# Reshaping a minibinder against a DUF4262 protein

A tryptophan, the middle one of three spaced along a helix, presents its broad indole ring at this binding site. The target is a DUF4262 domain-containing protein from Alphaproteobacteria, possibly just one domain of it, and the binder is a helical design of 78 residues. All structures and binding changes here come from computation, not measurement.

Target sequence: MSFWKAWRSWRRDAAAQPDPAMLAIAEAISRNLAILGLFVDSKQYGRGFFEIKASTSPRLITTPDGTEASGIALLLAGGYEPPTLVFEQINSLQRGLGRAMVEVVIAGVKERPGAFGRLRVNDLSPRLQDGRRWWEHVAAAHPEFEWVITHEEPFGSAPPT

Starting binder: MTDEIAERLLDEFFKELGIDEEDAYEIKKKFYKASKRKRKKIFKVLSRGIDMADDGSKDKYEVYRAFLDMVLHRYLGI

Backbone model:
């Protein structure tokens, strides 16, 4: 079987049989973000991997340097051990919306207690000088999870920029 | 600069997933034809995949597959 035939078969099989807990959480998170008034997109990769983007913009602008929109980007890594939800990006132009987006995401995770043992923050916004402190306050409010709060380098041991 | 690092990351994925040089060449060709903005997004996705694979996953192969599929499907139209 050619590599690409096997790859497309894997993609098809995974899409047909999603991890039920991860699908349920992805749907709950998407619903909760939509209730906040955000445009939401959810995509599945593999059985237990979901990418969710939500934004006040219909173009789903979620980057920290976007001045036009607030948004959040998530990776549900259910195939990971332990299963991990990743906060990839967050940007808010409105007071309190950033925390609200995070809280409704966590509420969605809690609809399946124990499905995620780890919440990871991959903050890609170096301009948020208090970003680690902000996330530490969020983590303190949800102590039942193992929190991993990182300040990411672009590639492994690459020189600092 | 990030393009060169992204290519090295792609090579890591190809190695872990057993993707031969001919298929790897086709993926790299599509990578370099993508816009600069897409190439930067691809770099960030590949970096995330490496970090997660190194962070103690039991099934590194599934992590590499999922993240490469995200690149192929979302950004390269495969």
């Amino acid at each position: 079987m050619s590599f690409w035939k096997a790859w497309r078969s894997w993609r098809r099989d995974a899409a047909a049989q999603p991890d039920p807990a991860m699908l349920a959480i992805a749907e709950a998170i998407s619903r909760n973000l939509a209730i906040l008034g955000l445009f939401v997109d959810s995509k599945q990769y593999g059985r237990g991997f979901f990418e969710i983007k939500a934004s006040t913009s219909p173009r789903l602008i979620t980057t920290p340097d976007g001045t036009e929109a607030s948004g959040i980007a998530l990776l549900l890594a259910g195939g990971y051990e332990p299963p991990t939800l990743v906060f990839e990006q967050i940007n808010s132009l409105q007071r309190g919306l950033g925390r609200a987006m995070v809280e409704v995401v966590i509420a969605g995770v809690k609809e399946r207690p124990g499905a995620f043992g780890r919440l990871r923050v991959n903050d890609l916004s170096p301009r948020l000088q208090d970003g680690r402190r902000w996330w530490e306050h969020v983590a303190a409010a949800h102590p039942e999870f193992e929190w991993v709060i990182t300040h990411e380098e672009p590639f492994g041991s690459a020189p600092p920029t | 600069m990030t393009d060169e690092i992204a290519e090295r990351l792609l090579d890591e994925f190809f190695k872990e997933l057993g993707i031969d040089e001919e298929d790897a060449y086709e993926i790299k060709k599509k990578f370099y034809k993508a816009s600069k903005r897409k190439r930067k997004k691809i770099f960030k996705v590949l970096s995330r995949g490496i970090d997660m694979a190194d962070d103690g996953s039991k099934d590194k192969y599934e992590v590499y597959r999922a993240f490469l599929d995200m690149v192929l499907h979302r950004y390269l139209g495969i």

Each trial makes substitutions in the binder and compares the result with the parent, the best design so far. Substitutions carry forward only when a variant becomes the new parent.

## Trial 1: p.Ile5Leu and p.Asp69Trp

Ile5, in binder helix 1, rests on target Phe155. Asp69, in helix 4, lies against target Trp7 and Trp10, hydrogen-bonding to the former and forming a salt bridge with Arg11. If I had to sum up the prediction in a word, it would be neutral. The variant has no reliable pose, so contacts cannot explain why giving up the salt bridge seems harmless.

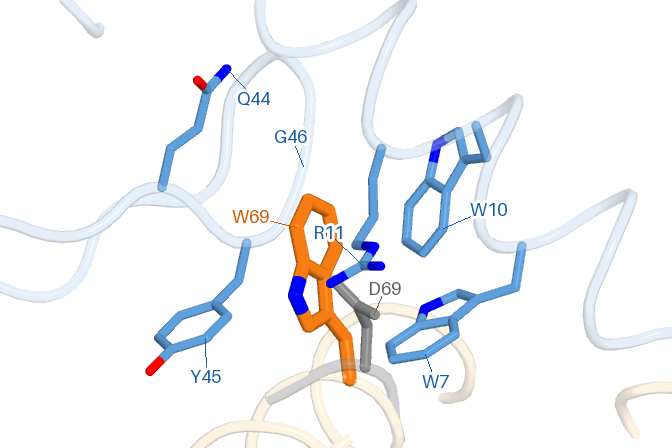
p.Asp69Trp near target Trp7, Trp10 and Arg11, with the old side chain gray, the new one orange and target residues blue. Dashes in these pictures mark polar contacts in a single prediction; some don't hold up in repeat predictions, and the text doesn't count them.

## Trial 2: p.Ile5Val, p.Phe43Leu and p.Leu68Gln

Binder Ile5 and Phe43 (helix 3) both touch target Phe155, and Phe43 also meets Pro154. Leu68, in helix 4, leans on target Trp7. The variant's predicted affinity sinks below the parent's. Its placement is uncertain, but a polar glutamine may be a poor partner for the indole ring.

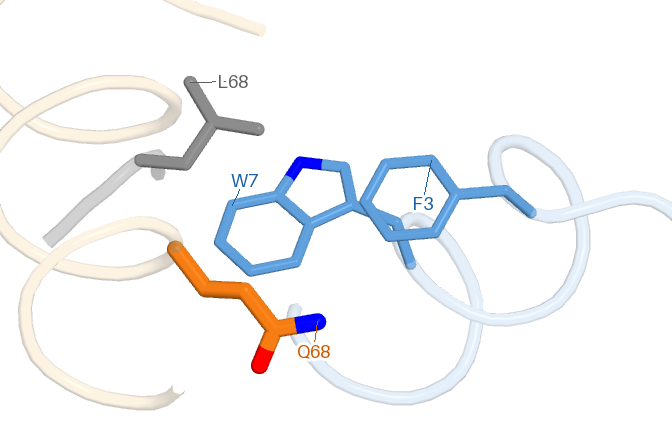
p.Leu68Gln beside target Phe3 and Trp7.

## Trial 3: p.Phe43Trp, p.Lys58Tyr and p.Glu62Gln

Binder Phe43 covers target Pro154 and Phe155, the loop residue Lys58 touches target Glu81, and Glu62 in helix 4 grazes target Phe49. The forecast for this trio on the target: a probable wash. Trp43 keeps Pro154 and hydrogen-bonds to the Phe155 backbone, while Tyr58 spreads over target Gly48, Phe49, Gly79 and Tyr80. New contacts need not bring a predicted gain.

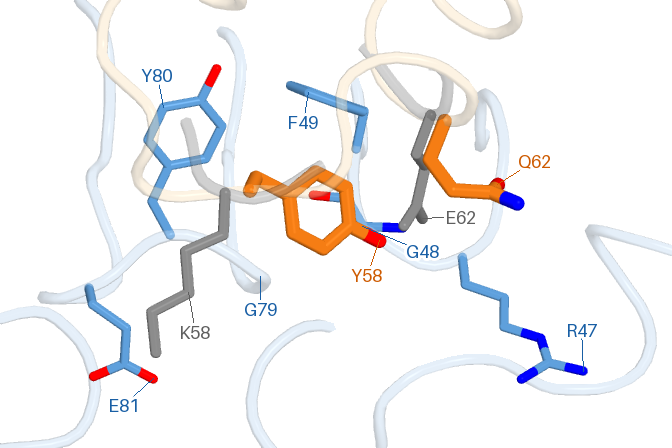
p.Lys58Tyr and p.Glu62Gln near target Phe49, Tyr80 and Glu81.

## Trial 4: p.Leu9Tyr and p.Met52Trp

Leu9, in binder helix 1, touches target Phe155. Met52, in helix 3, sits on target Tyr80 and Val86. With these substitutions, the binder is expected to bind about as tightly. Trp52 additionally reaches target Ala77, Thr84 and Arg120, while Tyr9 loses steady contact. The effects may cancel, or both may be small.

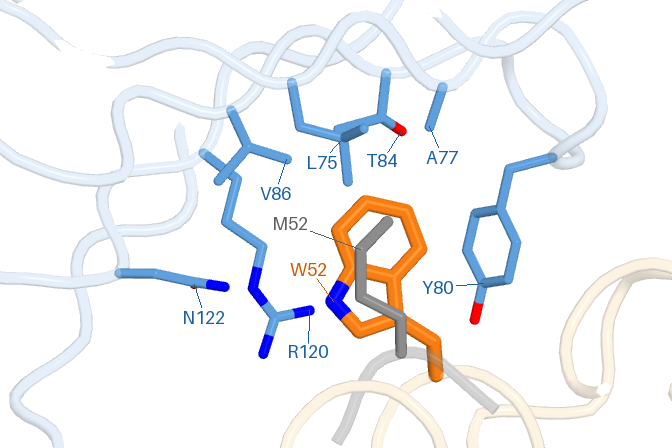
p.Met52Trp among target Ala77, Tyr80, Thr84, Val86 and Arg120.

## Trial 5: p.Phe43Met, p.Glu62Asp and p.Ile78Val

Binder Phe43 meets target Pro154 and Phe155, and Glu62 brushes target Phe49. The terminal Ile78 touches target Trp4 and makes a backbone hydrogen bond with Arg11. These changes leave the binder's modelled hold about as it was. Val78 keeps both interactions, whereas Met43 and Asp62 make no lasting contact, suggesting that their predecessors contribute little.

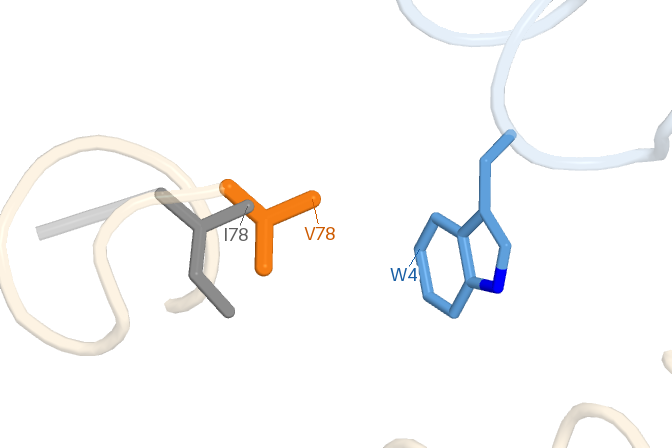
p.Ile78Val beside target Trp4.

## Trial 6: p.Val63Ile and p.Met70Arg

In binder helix 4, Val63 touches target Tyr80 and Met70 lies on target Tyr45. In a word, the prediction is better, and this variant becomes the parent. Ile63 stays on Tyr80. Arg70 keeps Tyr45 and adds salt bridges to target Glu51 and Glu88. Arginine's long stem can lie along a ring while its tip pairs with acids, a likely source of the gain, although isoleucine may share the credit.

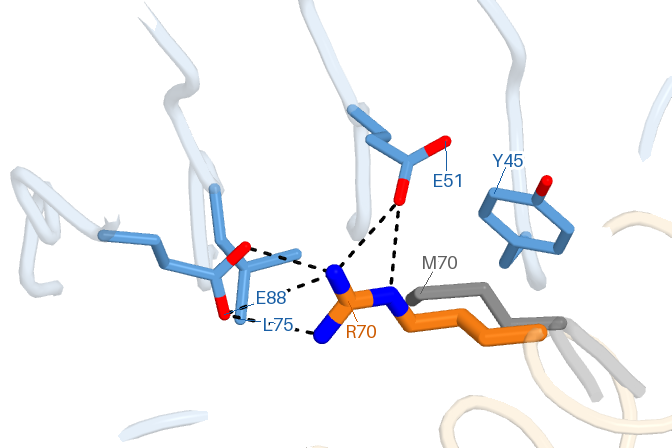
p.Met70Arg with target Tyr45, Glu51, Leu75 and Glu88.

## Trial 7: p.Arg48His, p.Asp55Thr and p.Asp69Tyr

In binder helix 3, Arg48 touches target Asn122, and Asp55 pairs with target Arg118 and Arg120. Asp69 bonds to target Trp7 and Arg11. The variant's computed affinity falls below the parent's. No dependable pose emerges. Removing both acids may cost too many salt bridges, though Asp69 is replaced without evident penalty in trial 1.

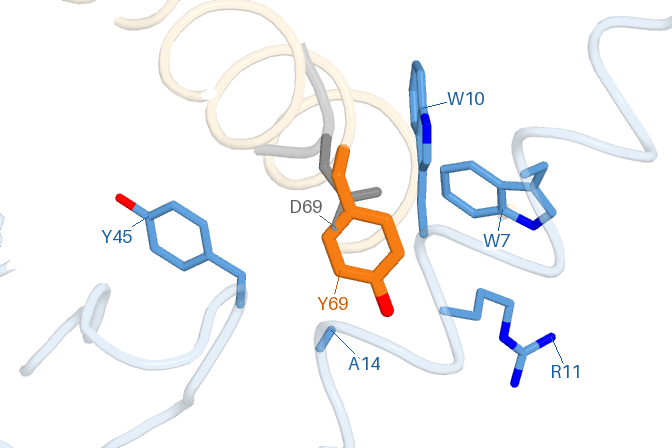
p.Asp69Tyr near target Trp7, Trp10, Arg11 and Tyr45.

## Trial 8: p.Lys44Asn, p.Met52Phe, p.Arg74Asn and p.Ile78Leu

Binder Lys44, in helix 3, skims target Pro154, Met52 sits on target Tyr80 and Val86, and Ile78 touches target Trp4. Arg74, in helix 4, pairs with target Asp41 and Glu51 but crowds the positive Lys43 and Lys53. The forecast on the target: probable improvement, and all four substitutions enter the parent.

Asn74 hydrogen-bonds to target Lys43, Tyr45 and Glu51. A neutral amide plausibly suits this patch of mixed charge because it can donate and accept hydrogen bonds without repelling lysines. Phe52 adds target Ala77, Leu78 preserves the old contacts, and Asn44 has no steady partner. Their shares cannot be separated.

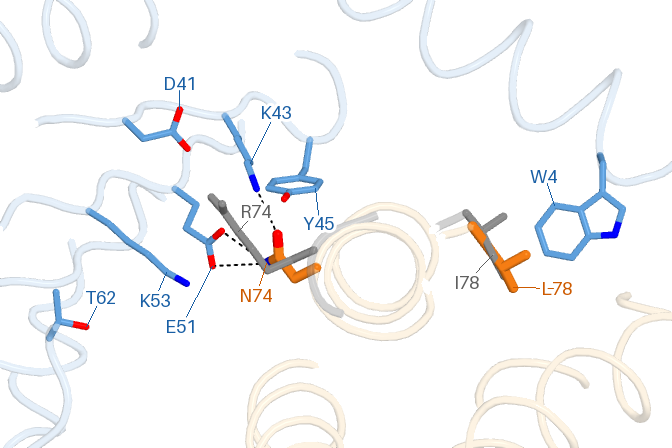
p.Arg74Asn and p.Ile78Leu with target Trp4, Lys43, Tyr45, Glu51 and Lys53.

## Trial 9: p.Asp20Glu, p.Arg48Leu and p.Gly56Asn

Binder Asp20 and Gly56 lie in loops without stable target contacts, and Arg48 touches only target Asn122. With these substitutions, the binder is expected to bind far more tightly, making this the new parent.

Leu48 settles against target Val86, Glu88 and Arg120, where a compact hydrophobic side chain may fit better than a positive one beside another arginine. Asn56 lies on target Tyr80 and hydrogen-bonds to the Glu81 backbone, while Glu20 remains unengaged. The whole pose also shifts, with binder Phe52 trading target Tyr80 for Thr84, so the gain may reflect broader reseating.

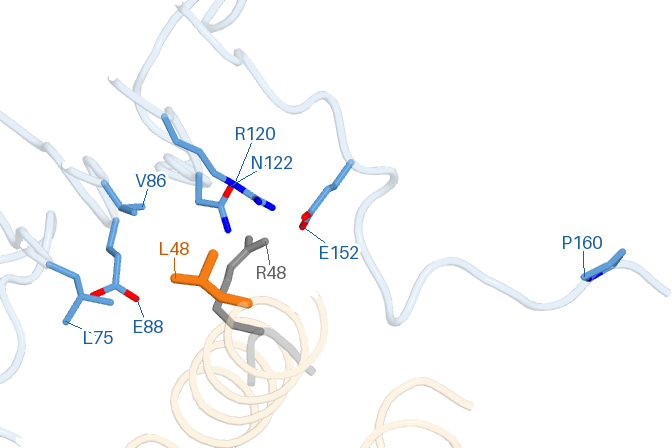
p.Arg48Leu near target Val86, Glu88, Arg120 and Asn122.

## Trial 10: p.Lys41Phe, p.Asn56Lys and p.Glu62Val

Lys41, in binder helix 3, hydrogen-bonds to target Gln89. Asn56 holds target Tyr80 and Glu81, and Glu62 grazes target Arg47 and Tyr80. The changes leave the predicted hold looser than the parent's. Phe41 touches target Asp65 and Gln89, but Lys56 and Val62 find no steady partners. The lost hydrogen bonds at binder positions 41 and 56 are plausible causes.

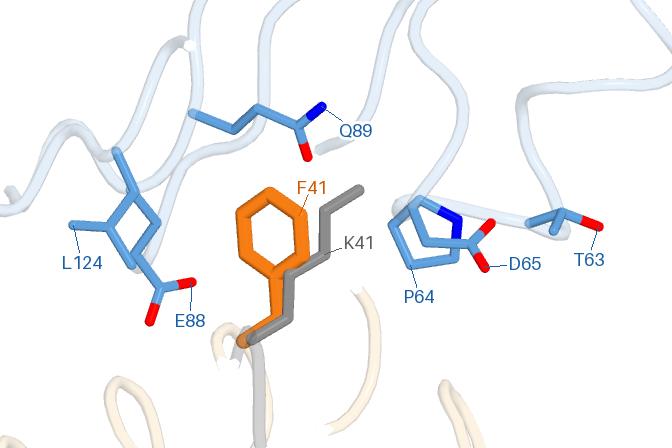
p.Lys41Phe near target Asp65 and Gln89.

## Trial 11: p.Asp55Glu and p.Arg65Tyr

Binder Asp55 now only brushes target Glu81 and Arg118, while Arg65, in helix 4, lies across target Trp7 and Trp10. My one-word summary of the prediction is neutral. The longer Glu55 forms a salt bridge with Arg118, and Tyr65 covers the same tryptophans. Small losses elsewhere may offset the new bridge.

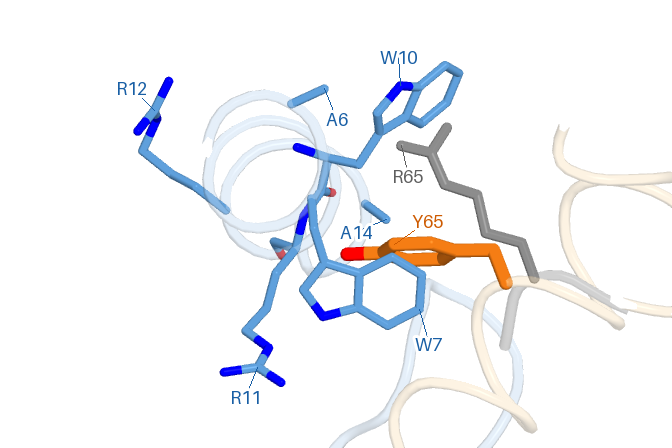
p.Arg65Tyr beside target Trp7 and Trp10.

## Trial 12: p.Glu62Gln, p.Arg70Ser and p.Asn74His

Binder Glu62 is peripheral. Arg70 touches target Tyr45 and Leu75 and bridges Glu51 and Glu88, while Asn74 hydrogen-bonds to target Tyr45, Glu51 and Lys53. The variant's predicted affinity drops far below the parent's. Its pose is unresolved, but serine lacks arginine's reach and charge, and histidine may upset the neighboring hydrogen bonds. Gln62, tolerated in trial 3, is less suspect.

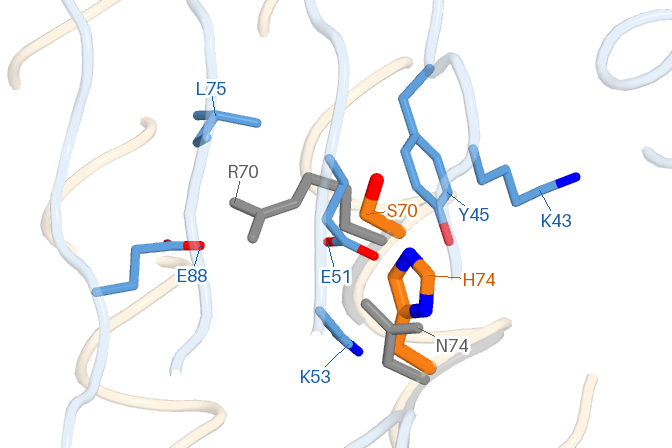
p.Asn74His and p.Arg70Ser laid onto the parent's pose, near target Tyr45, Glu51, Lys53 and Glu88.

## Trial 13: p.Ile5Glu and p.Phe43Lys

Binder Ile5 and Phe43 both rest on target Phe155. The computed effect on the target: a probable wash. Glu5 loses contact, and Lys43 only skims target Pro154 and Phe155. Since two hydrophobic residues can become charged at so little cost, this target loop probably contributes little.

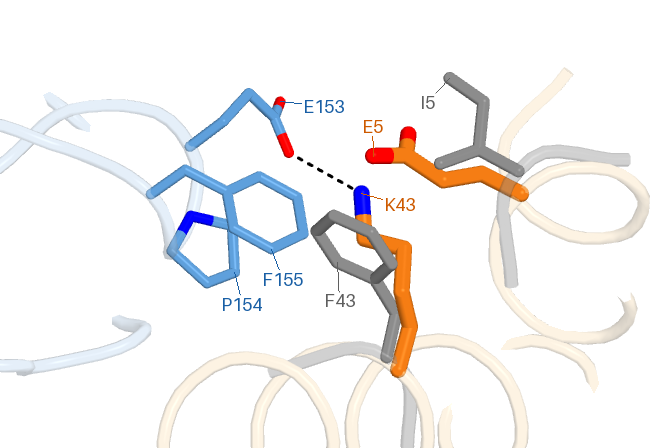
p.Phe43Lys and p.Ile5Glu near target Glu153, Pro154 and Phe155.

## Trial 14: p.Ile5Glu, p.Arg65Tyr and p.Leu76Phe

Binder Ile5 touches target Phe155, Arg65 spans target Trp7 and Trp10, and Leu76 in helix 4 has no regular partner. With these changes, the binder is expected to bind about as tightly. Tyr65 keeps both tryptophans, adds target Phe3 and hydrogen-bonds to the Trp7 backbone. Glu5 and Phe76 stay unengaged. Arginine and tyrosine again appear interchangeable, perhaps because both offer indoles a flat face.

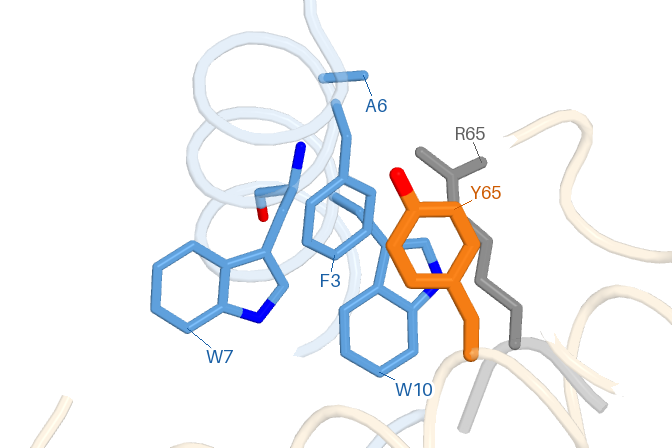
p.Arg65Tyr with target Phe3, Trp7 and Trp10.

## Trial 15: p.Phe43Trp and p.Asn74Gln

Binder Phe43 meets target Phe155, and Asn74 bonds to target Tyr45, Glu51 and Lys53. This pair leaves the modelled hold looser. Trp43 moves to target Glu153, and Gln74 retains all those hydrogen bonds, so the contacts offer no clear explanation. The longer amide might disturb the seating, as binder Leu48 loses target Val86, but tryptophan cannot be excluded.

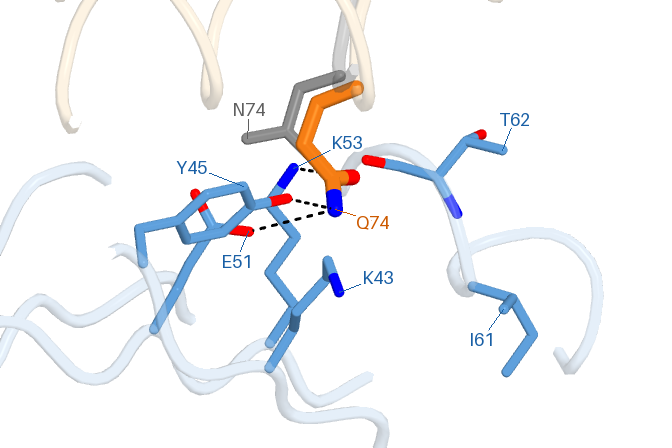
p.Asn74Gln near target Tyr45, Glu51 and Lys53.

## Trial 16: p.Ile27Met, p.Lys41Gln, p.Leu68Ile and p.Arg70Thr

Ile27, in binder helix 2, touches target Trp4. Lys41 bonds to target Gln89, Leu68 leans on target Trp7, and Arg70 bridges target Glu51 and Glu88. Summed up briefly, the prediction is far worse. No trustworthy pose is available. As in trial 12, a short neutral residue replaces Arg70, which points to the lost salt bridges without isolating them.

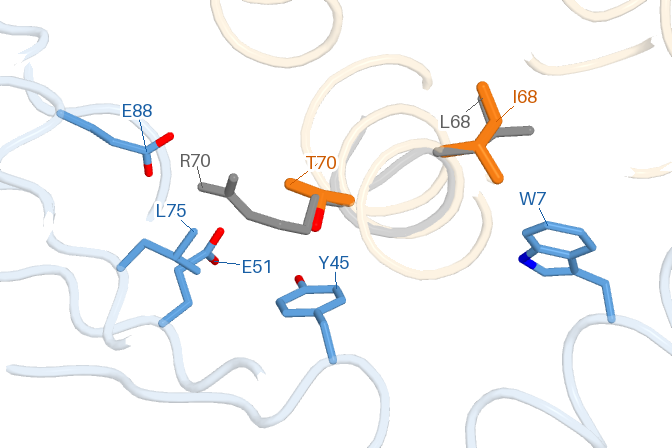
p.Arg70Thr and p.Leu68Ile laid onto the parent's pose, near target Trp7, Tyr45, Glu51 and Glu88.

## Trial 17: p.Asn44Gly, p.Glu62Gln and p.Ile63Ser

Binder Asn44 grazes target Leu124, Glu62 is peripheral, and Ile63 packs against target Phe49 and Tyr80. The variant's computed affinity sinks far below the parent's. With the pose uncertain, two explanations remain plausible: serine cannot fill the space beside those rings, and glycine may loosen helix 3.

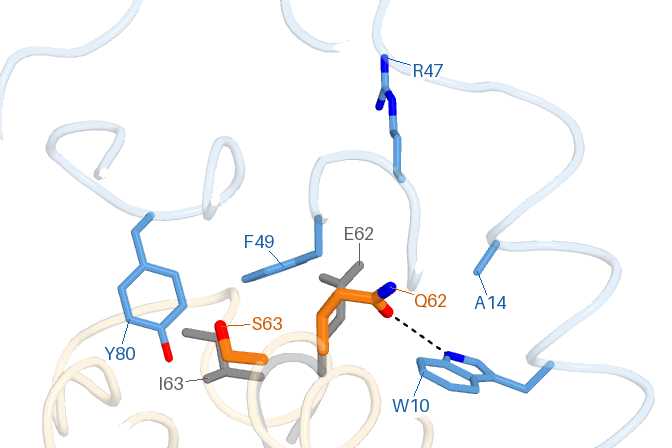
p.Ile63Ser and p.Glu62Gln near target Arg47, Phe49 and Tyr80.

## Trial 18: p.Lys40Phe and p.Tyr75Asn

Lys40, in binder helix 3, skims target Pro154 and Phe155. Tyr75, in helix 4, just reaches target Thr63. The forecast on the target: probable severe impairment. The variant cannot be placed reliably, and such faint contacts do not explain the loss. The binder's own fold may be affected.

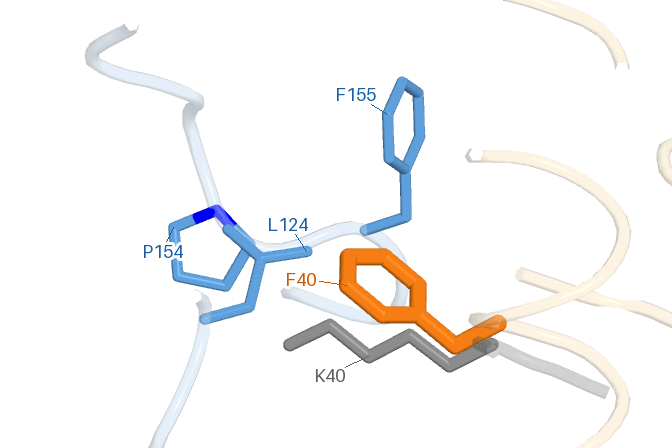
p.Lys40Phe laid onto the parent's pose, near target Leu124, Pro154 and Phe155.

## Trial 19: p.Leu17Phe, p.Ile19Ala and p.Leu68Glu

Leu17, in binder helix 1, brushes target Trp7, the loop residue Ile19 touches target Phe3, and Leu68 rests on Trp7. With these substitutions, the binder is expected to bind far less tightly. No firm pose results. Alanine's reduced bulk and glutamate's charge probably both suit this aromatic surface poorly.

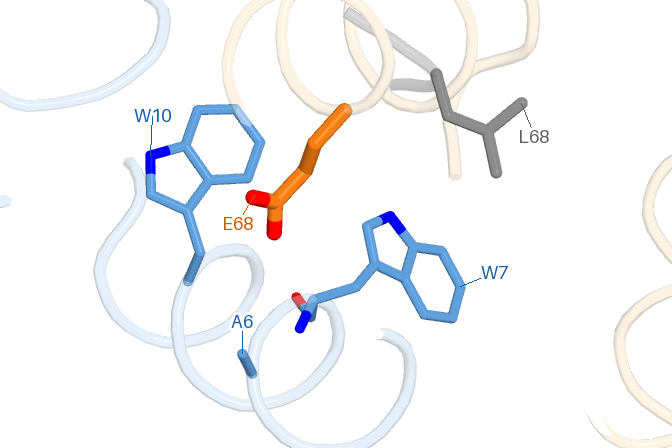
p.Leu68Glu near target Ala6, Trp7 and Trp10.

## The final design

The best design is the trial 9 variant, which has a confidently modelled interface and is predicted to bind far better than the start. It carries p.Asp20Glu, p.Lys44Asn, p.Arg48Leu, p.Met52Phe, p.Gly56Asn, p.Val63Ile, p.Met70Arg, p.Arg74Asn and p.Ile78Leu.

Final binder: MTDEIAERLLDEFFKELGIEEEDAYEIKKKFYKASKRKRKKIFNVLSLGIDFADDNSKDKYEIYRAFLDRVLHNYLGL

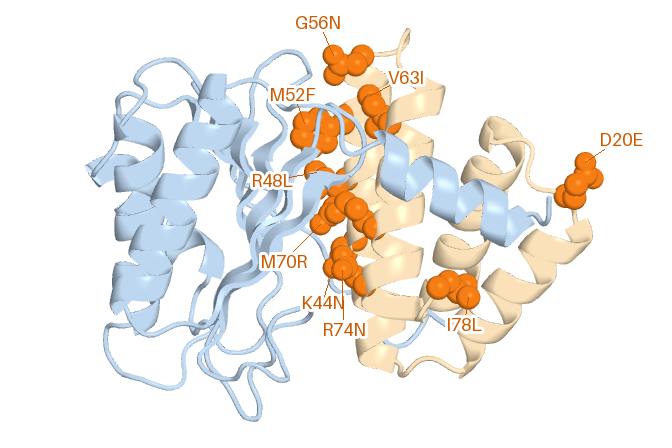
The final complex, with the target pale blue, the binder pale orange and side chains that differ from the start as orange spheres.

## What this target wants

Because the substitutions come in groups, each preference is an inference. The predictions favor an interface centered on binder helix 4, with arginine at 70 reaching target Glu51 and Glu88, and a short neutral amide at 74 among target Tyr45, Glu51 and Lys53.

They also favor hydrophobic side chains at binder position 63 against target Phe49 and Tyr80, and at 48 and 52 around target Val86. Asparagine at 56 suits the target's Tyr80–Glu81 loop. Leucine at 68 suits target Trp7, and every variant replacing it is predicted to bind less well.

Binder positions 5 and 43, facing target Phe155, appear permissive, and 65 accepts arginine or tyrosine. The predictions argue against short neutral residues at 70, polar ones at 63 or 68, larger ones at 74, and changing 40 and 75 together just because they make little contact.